Reshaping a minibinder against a Sphingomonas hemerythrin domain protein

The starting design was a helical minibinder of 67 residues that laid its second and third helices against a hemerythrin HHE cation binding domain-containing protein from Sphingomonas. All the structures and binding effects described here were computed, not measured.

Target: MDNDRDELTKLIEQALGLADERQLNLVSIKLEEARIAMIAEPGPSGTLARLEDIVRALPIPVRLRSVSGGNVVTLHAPTSVEHLLSDHAALDARRKALLALVEGPPNAAEAERQLNDFDLLIEAHRATERRCVYGPLLARGVDADLTLERSLTSLVGEMETDWDSYLHQWDRDRIENNWFDFAVATHFILARAAERMRLEEKVIYPVCFLSGLIRLRESAG

Starting binder: DQLDEALDKIDELIDKVDDGDNKDAKAFLKILKFAVKIFKEEGGGDPKKTEWMSEEVSEAIDYLKDK

This is the structural model for those sequences.
């Protein structure tokens, strides 16, 4: 099974090389989409199931608490792995819809609507991550390694800058007059968004949960 | 000790990753290293939790090596 995935990945990479050499841009986009799909599996449900097995064997997760003058105040947890993965699932659904749109006939009005919807979701998700994941990692400052601090700052800043630049470049008039270039740019930014979400699911969220920075599930209360 | 081995492997991968080819993977390796250091300072007293953390870190390392 793993050998079959490796072989398929190699074939896709070979085909990408040929498509790039021949300047077959839409073919290159489709092959890159296939490569990203290979990386994305298994999805968020696999991560949550793995972490649930760990929780079953551990004490009840510690709630986050506000520090206020020595009094313990129970607050809603700012986020959880479940919430973050739910955001990723919602963003994935919109990513797939937007990719399907740009592969069809030109429709700038619908593209504008879908981009605005995606922007609202990703802005809310990024705000949650800054507050609950990346901010706490930076604030812990347990490592004086400036390279690590710069990498965290760069990762957060690049995500926001790349998306914001893409949105400013692609207003409705530009989309209407440059549909093919819009489709190419959209494939690249959304492939990058998908890759980043997979890295967060596989690397950051599990380790942040095990380190106690975030909870596994939202509290009902 | 298990986490020290994981940190060494993370450092090896950081040195091998080309900044120009996959800067997201390199950034995530550095973030993973930082999170492991936090875990060792704050929660490394429970052997079972340490074992699970080591397993998660190993899976993350394997995923990032394919980048």
């Amino acid at each position: 099974m793993d050998n079959d995935r490796d072989e398929l990945t190699k074939l896709i990479e070979q085909a990408l090389g040929l498509a790039d050499e021949r300047q077959l841009n839409l073919v290159s986009i489709k092959l890159e989409e296939a490569r990203i799909a290979m990386i994305a599996e298994p999805g968020p449900s696999g991560t949550l199931a793995r972490l649930e097995d760990i929780v079953r064997a551990l004490p009840i997760p510690v709630r986050l608490r506000s520090v206020s003058g020595g009094n313990v105040v129970t607050l809603h947890a700012p986020t959880s792995v479940e919430h973050l993965l739910s955001d990723h699932a919602a963003l994935d659904a919109r990513r797939k819809a937007l990719l399907a749109l740009v592969e069809g006939p030109p429709n700038a009005a619908e593209a504008e609507r879908q981009l605005n919807d995606f922007d609202l979701l990703i802005e809310a998700h990024r705000a949650t991550e800054r507050r609950c994941v990346y901010g706490p990692l930076l604030a812990r400052g347990v490592d004086a390694d400036l390279t690590l601090e710069r990498s965290l700052t760069s990762l957060v800043g690049e995500m926001e800058t790349d998306w914001d630049s893409y949105l400013h470049q692609w207003d409705r008039d530009r989309i209407e007059n440059n549909w093919f270039d819009f489709a190419v740019a959209t494939h690249f930014i959304l492939a990058r968004a998908a890759e980043r979400m997979r890295l967060e699911e596989k690397v950051i969220y599990p380790v942040c949960f095990l380190s106690g920075l975030i909870r596994l599930r939202e509290s009902a209360g | 000790d298990q986490l020290d081995e994981a940190l060494d492997k993370i450092d090896e991968l950081i040195d091998k990753v080309d900044d120009g080819d996959n800067k997201d993977a390199k950034a995530f390796l550095k973030i993973l290293k930082f999170a492991v250091k936090i875990f060792k300072e704050e929660g490394g007293g429970d052997p079972k939790k340490t074992e699970w953390m080591s397993e998660e870190v190993s899976e993350a390392i394997d995923y990032l090596k394919d980048k």

The binder's F28, I31, L32, M53 and L64 covered a hydrophobic patch around target L199, V203, I204 and V207. Salt bridges ringed it, linking binder D24, E42 and E56 to target arginines. Each step added mutations to the working design, the best binder up to that point.

Step 1 was D24->E + A27->D + K30->N, all in helix 2. D24 had paired with target R192 and R196, while the others had no steady partner. Predicted binding was about the same, so the working design stayed. E24 kept the bridge to target R196, D27 hydrogen bonded to target S151 and S154, and N30 also bonded to that S151. But D27 sat near the target's negative E158, which may have offset the gains.

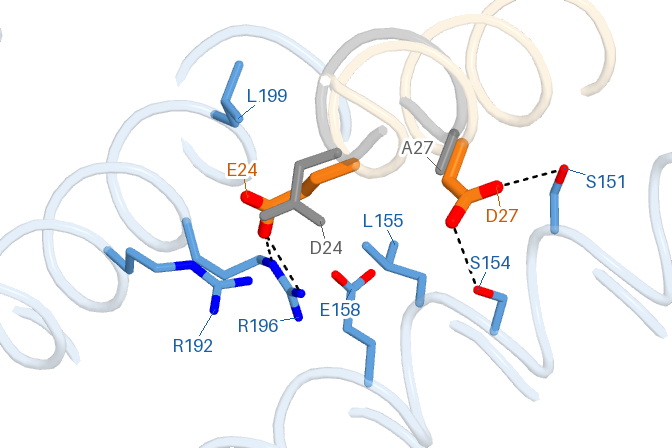
D24->E and A27->D near target S151, S154, E158 and R196, with old side chains gray, new ones orange and target residues blue. These views use one predicted model apiece and draw its polar contacts as dashes; only those that persist from model to model count as bonds in the text.

Step 2 tried D24->E + Y63->F + D66->E. D24 had its arginine partners, Y63 in helix 3 rested on target L199 and K202, and D66 made no lasting contact. Binding was predicted to be essentially unchanged, and nothing was kept. E24 now lay near the like charge of target E195. F63 preserved the packing and added target R198, suggesting that the ring could do this job without its hydroxyl.

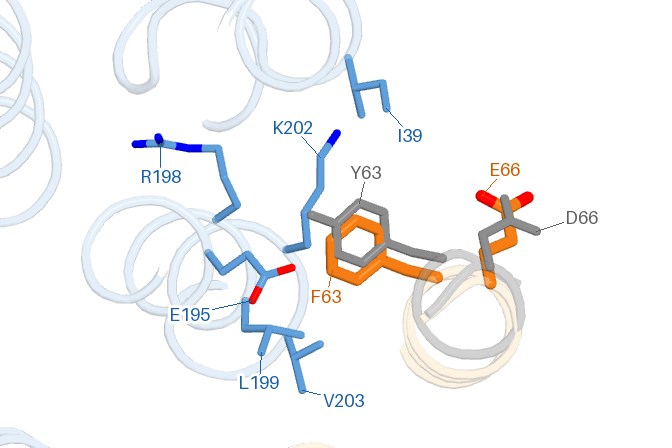
Y63->F and D66->E, with target E195, R198, L199 and K202.

In step 3, D24->T + I31->W + E41->V changed the same aspartate, an isoleucine nestled against target Y134, L152 and I204, and a glutamate touching target V142. The variant was expected to be a weaker binder and was dropped. It could not be placed reliably on the target. Tryptophan may have been too bulky for the isoleucine's niche, though the charge at 24 was lost too.

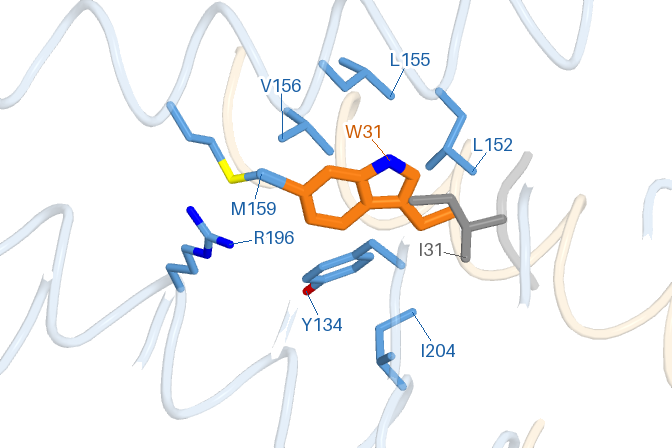
I31->W among target Y134, L152, L155 and I204.

Step 4 rearranged charges with E41->K + E42->D + K48->E. E41 had touched target V142, E42 had paired with target R140, and K48 had no regular partner. The prediction showed no real change in binding, so the starting design remained. K41 bridged to target D143 and E48 met target P59. D42 still reached target R140, so either acid seemed able to serve there.

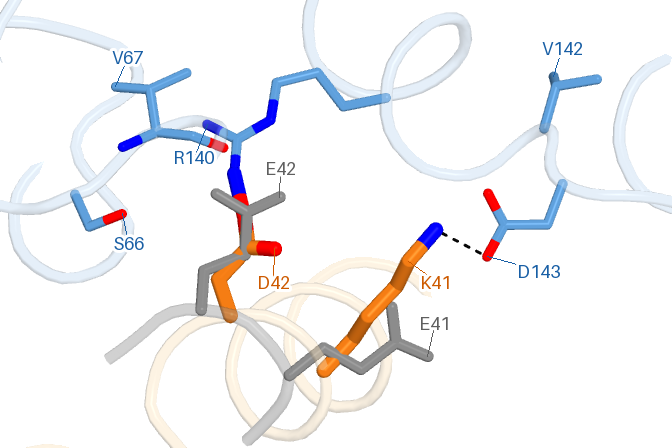
E42->D and E41->K beside target R140, V142 and D143.

Next came step 5, D24->N + I31->V + E56->S. Besides D24's salt bridges and I31's niche, this involved E56 in helix 3, which paired with target R50 and leaned on target L210. The set was predicted to impair binding and was discarded. No dependable pose emerged. Neutralizing both acids and shortening the isoleucine plausibly cost charge pairing and packing together.

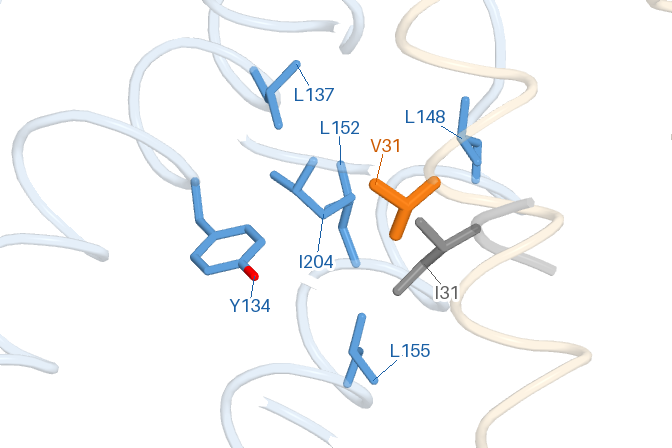
I31->V with target Y134, L137, L152 and I204.

Step 6 combined V36->Y + K37->Y + W52->I. V36 had no stable target contact, K37 paired with target D143, and W52 lay across target I54, A57 and L58. A weaker binder was expected, and the working design stood. The variant's placement was uncertain, but isoleucine covers much less surface than tryptophan, and tyrosine cannot replace a lysine's charge. Either might have mattered.

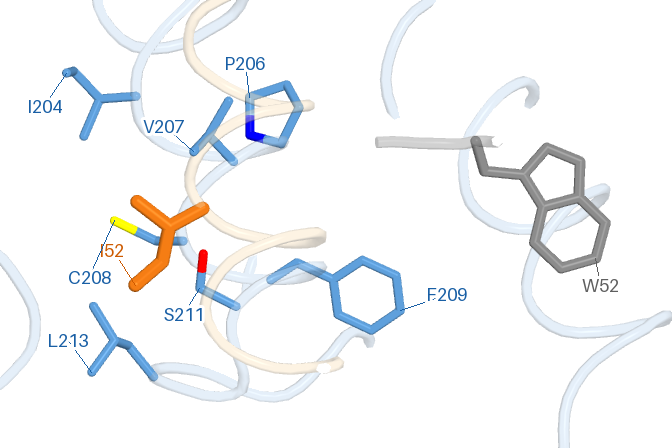
W52->I laid onto the earlier design's pose, with target P206, V207, F209 and S211.

The mutations in step 7 were K37->R + I38->Q + A60->W. K37 had bridged to target D143, I38 had packed against target L137 and R140, and A60 had sat against target V203. Together they were predicted to impair binding, and none was retained. The model settled on no clear arrangement. A tryptophan in an alanine's space could have wedged the helices apart, and glutamine may have suited the target leucine poorly.

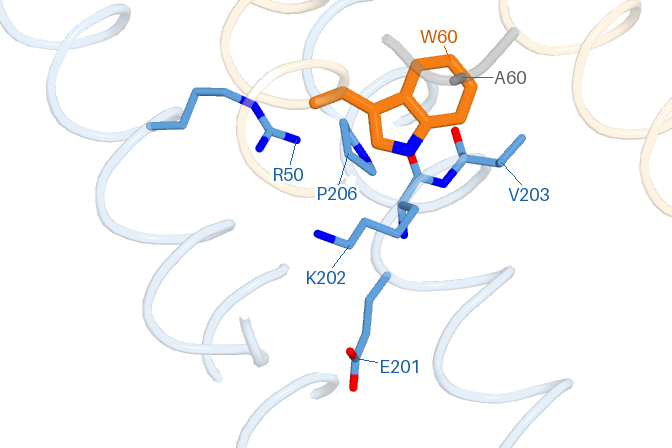
A60->W overlaid on the earlier pose, near target R50, K202, V203 and P206.

Step 8 made K23->R + E42->G + Y63->Q. K23 had been close to the like charge of target R192, E42 paired with target R140, and Y63 covered target L199 and K202. This design, expected to bind more weakly, was set aside. Its contacts could not be read with confidence. Likely costs included the lost acid, the lost ring and a flexible glycine within a helix.

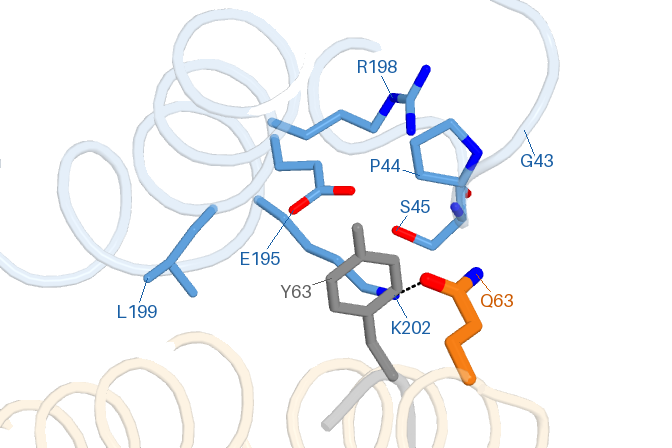
Y63->Q with target E195, R198, L199 and K202.

Step 9 altered helix 3 through M53->V + Y63->V + L64->S. M53 had lain on target V207 and L210, Y63 on target L199 and K202, and L64 on target L199 and V203. The prediction was impaired binding, leaving the working design as it was. There was no trustworthy pose, but every replacement was smaller and less favorable to a helix, so both packing and fold may have suffered.

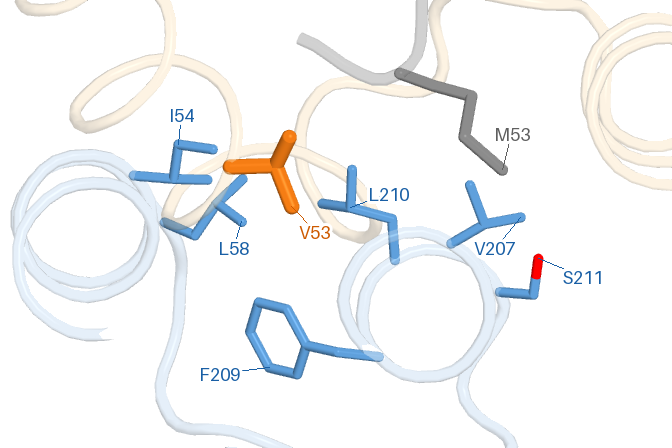
M53->V placed on the earlier pose, with target I54, L58, V207 and L210.

With K37->R + F39->P + E42->Y, step 10 replaced the partners of target D143 and R140, along with a phenylalanine that grazed target L210 and S211. The result was expected to be a weaker binder and was not kept. Its binding mode was unresolved. Proline lacks the backbone hydrogen a helix needs and may have distorted helix 2, while tyrosine removed the charge at 42.

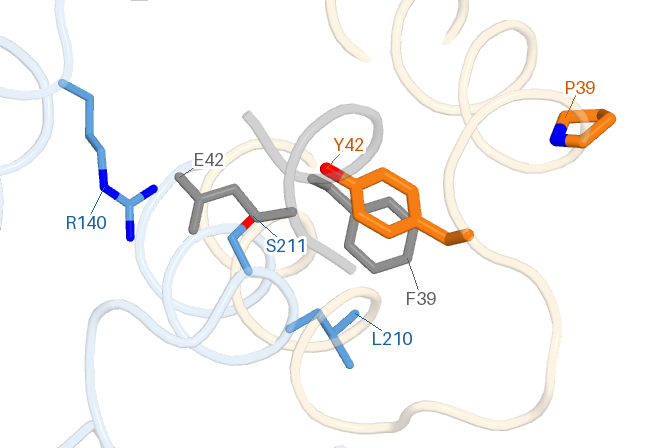
E42->Y and F39->P laid onto the earlier pose, beside target R140, L210 and S211.

Step 11 introduced L32->F + K48->Q + E56->P. L32 had contacted target V203 and V207, K48 nothing consistently, and E56 target R50 and L210. These mutations were predicted to impair binding and were left behind. No convincing complex formed in the model. Proline would remove a salt bridge and could bend helix 3, though crowding by F32 was also possible.

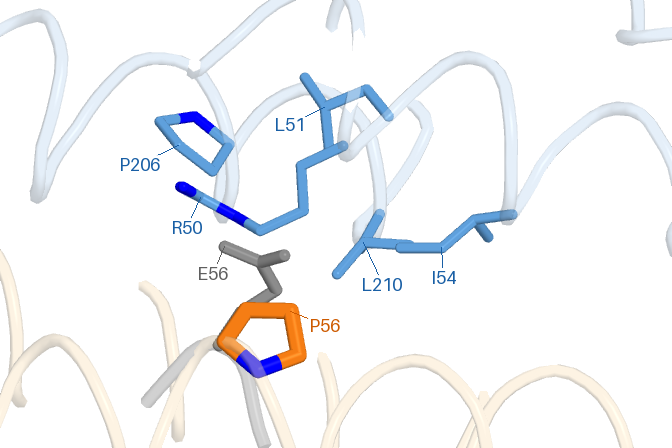
E56->P superposed on the earlier pose, with target R50, I54, P206 and L210.

Step 12 was G43->R + K49->L + K67->R. G43 in helix 2 had no steady contact, K49 in helix 3 only brushed target L58 and L210, and the terminal K67 paired with target E195. The combination was predicted to improve binding and became the working design. R43 hydrogen bonded to the backbone of target L210, L49 packed against target L58, and R67 kept the salt bridge. The added bond and hydrophobic contact may both have helped, as might replacing a helical glycine.

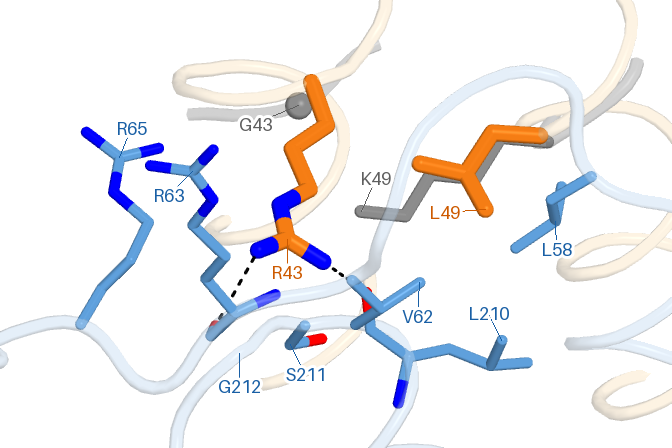
G43->R and K49->L near target L58, R63, L210 and S211.

On that background, step 13 tried I31->M + F39->L + E56->D. I31 still occupied its niche by target Y134, L152 and I204, F39 now rested on target L210, and E56 held target R50. A far weaker binder was expected, so the variant was rejected. It had no reliable pose. Each swap preserved chemical character, which suggested that shape or reach mattered at one or more of these positions.

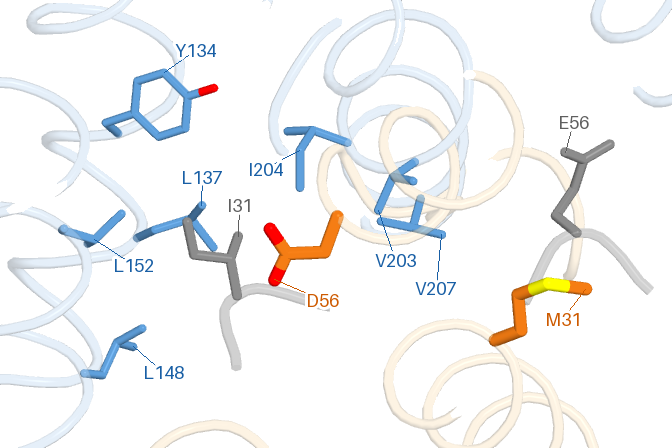
I31->M and E56->D laid onto the earlier pose, with target Y134, L152, I204 and V207.

Step 14 paired D46->S + M53->G. D46 sat in a loop with no regular target partner, whereas M53 covered target V207 and L210. The pair was predicted to impair binding severely and was dropped. The binder's position could not be established. Losing methionine's packing and loosening helix 3 seemed the likelier cause, although the loop mutation was never tested alone.

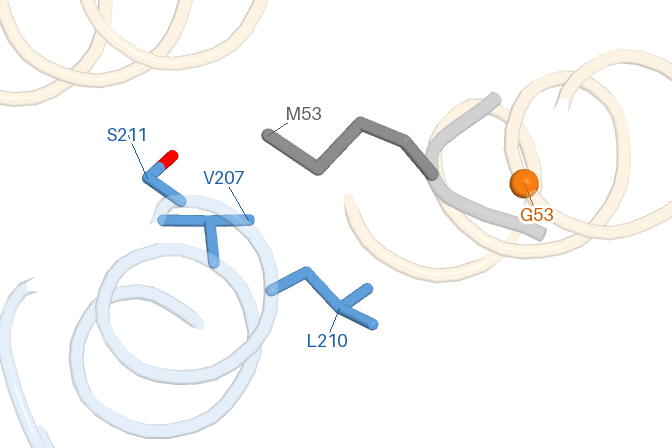
M53->G overlaid on the earlier pose, beside target V207, L210 and S211.

In step 15 the mutations were F39->M + Y63->F + R67->H. F39 had touched target L210, Y63 had lain along target R198, L199 and K202, and R67 had bridged to target E195. Weaker binding was expected, and the step 12 design stayed. The binder shifted: M39 met target V207 and L210, F63 moved onto target E195, and H67 scarcely reached that glutamate. Despite new contacts with target L148 and L155, binder F28 and L32 lost part of their packing. Since F63 had been tolerated in step 2, the other mutations or the combination seemed more likely responsible.

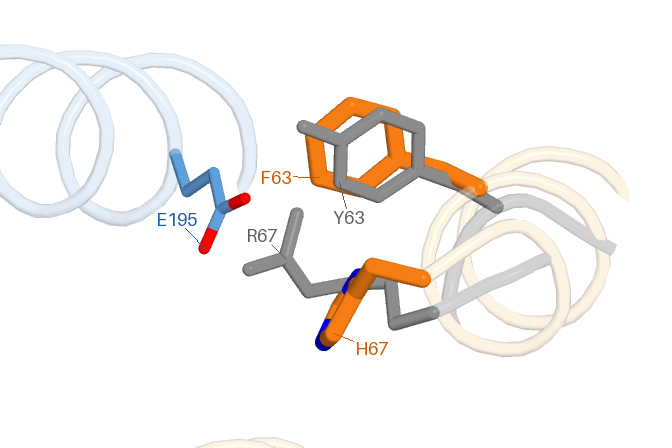
Y63->F and R67->H near target E195, with the old binder laid onto the new pose.

Step 16 applied D24->E + A27->D + F34->A. In the working design, D24 only skimmed target L155, R192 and L199, A27 touched target L155, and F34 spread over target L137, R140, G141 and L148. This set was predicted to improve binding greatly, and all of it was carried forward. E24 bridged to target R196 and packed against target L155 and L199, D27 hydrogen bonded to target S151, and A34 retained target L148. Binder K23 and K30 also gained hydrogen bonds, to target S154 and T147 respectively.

The same acids had made little difference in step 1 alongside K30->N. Perhaps removing the bulky ring let helix 2 settle more favorably, but keeping K30 or having the step 12 mutations could also explain the contrast.

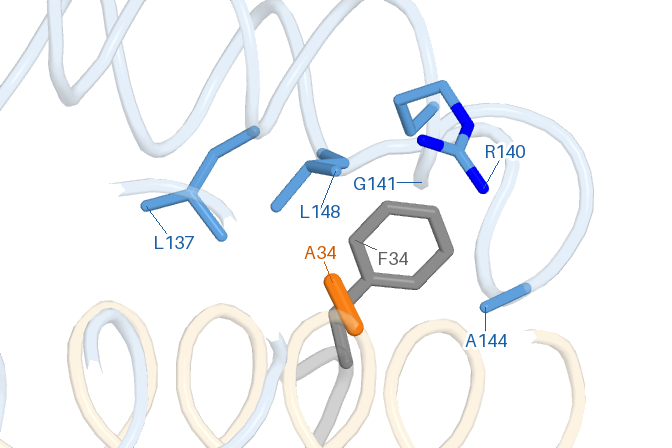
F34->A with target L137, R140, G141, A144 and L148.

Step 17 tested R43->T + D46->W. R43 had been hydrogen bonding to the backbone of target F209 and L210, while D46 still had no steady partner. The variant was expected to be a much weaker binder and was discarded. It could not be positioned with any certainty. Threonine lacks arginine's reach, but the starting design had docked with only glycine there, so a large hydrophobic residue in the loop may have shared the blame.

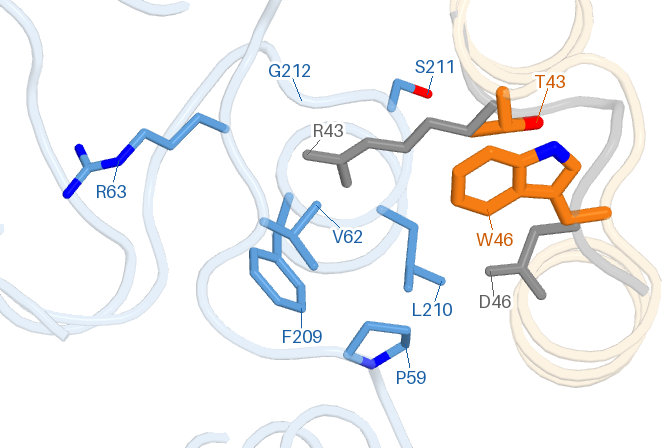
R43->T and D46->W placed on the earlier pose, with target P59, R63, F209 and L210.

Step 18 brought K30->I + A35->I to helix 2. K30 had touched target D145 and hydrogen bonded to target T147. A35 had rested on target V207, with a backbone hydrogen bond to target S211. The result was expected to be a stronger binder, and both mutations were kept. I30 packed against target T147, L148 and S151. I35 retained the backbone bond while reaching target L137, I204, V207 and C208, probably filling space that alanine had left open. Elsewhere, binder E59 gained a salt bridge to target K202, and binder E41 lost one to target R140.

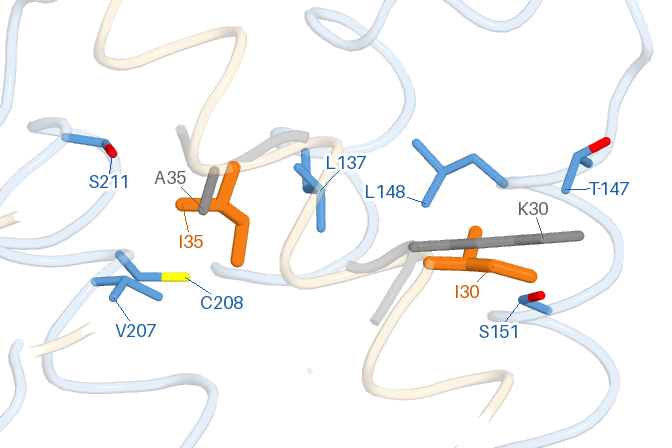
A35->I and K30->I among target L137, T147, L148, V207 and C208.

That design was the best overall, with a confidently modelled interface, and was expected to be a far stronger binder than the start. It carried D24->E + A27->D + K30->I + F34->A + A35->I + G43->R + K49->L + K67->R.

Final binder: DQLDEALDKIDELIDKVDDGDNKEAKDFLIILKAIVKIFKEERGGDPKLTEWMSEEVSEAIDYLKDR

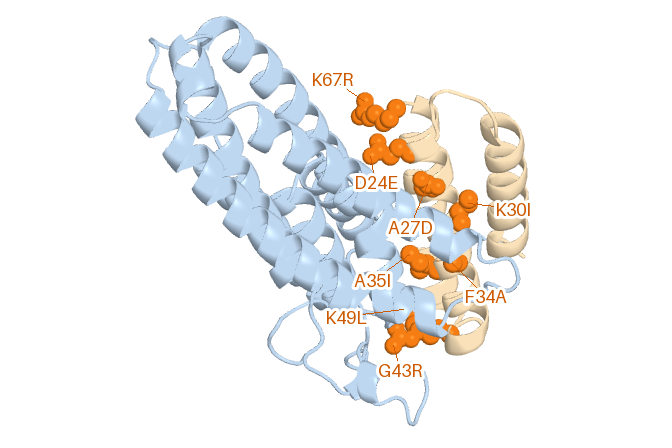
The whole final complex, with the target pale blue, the binder pale orange and side chains that differ from the start as orange spheres.

For this target, the predictions favored a closely fitted hydrophobic face. On helix 2, binder F28, I31, L32 and I35 covered the patch around target I204 and V207, with I30 and a small A34 against target L148. On helix 3, binder W52, M53, a small A60, an aromatic residue at 63 and L64 extended that face from target L58 to L199. Around it, the favored design placed acids at 24, 42 and 56 opposite target R196, R140 and R50, a hydrogen bond acceptor at 27 for target S151, and a long donor at 43 for the backbone of target L210.

Because mutations came in groups, the case for any single position remained an inference. With that caution, the predictions argued against putting proline or glycine into the contact helices, reshaping I31, shrinking W52 or M53, removing the ring at 63 and crowding position 60. They favored matching each side chain to the room available, as with alanine at 34 beside isoleucine at 35.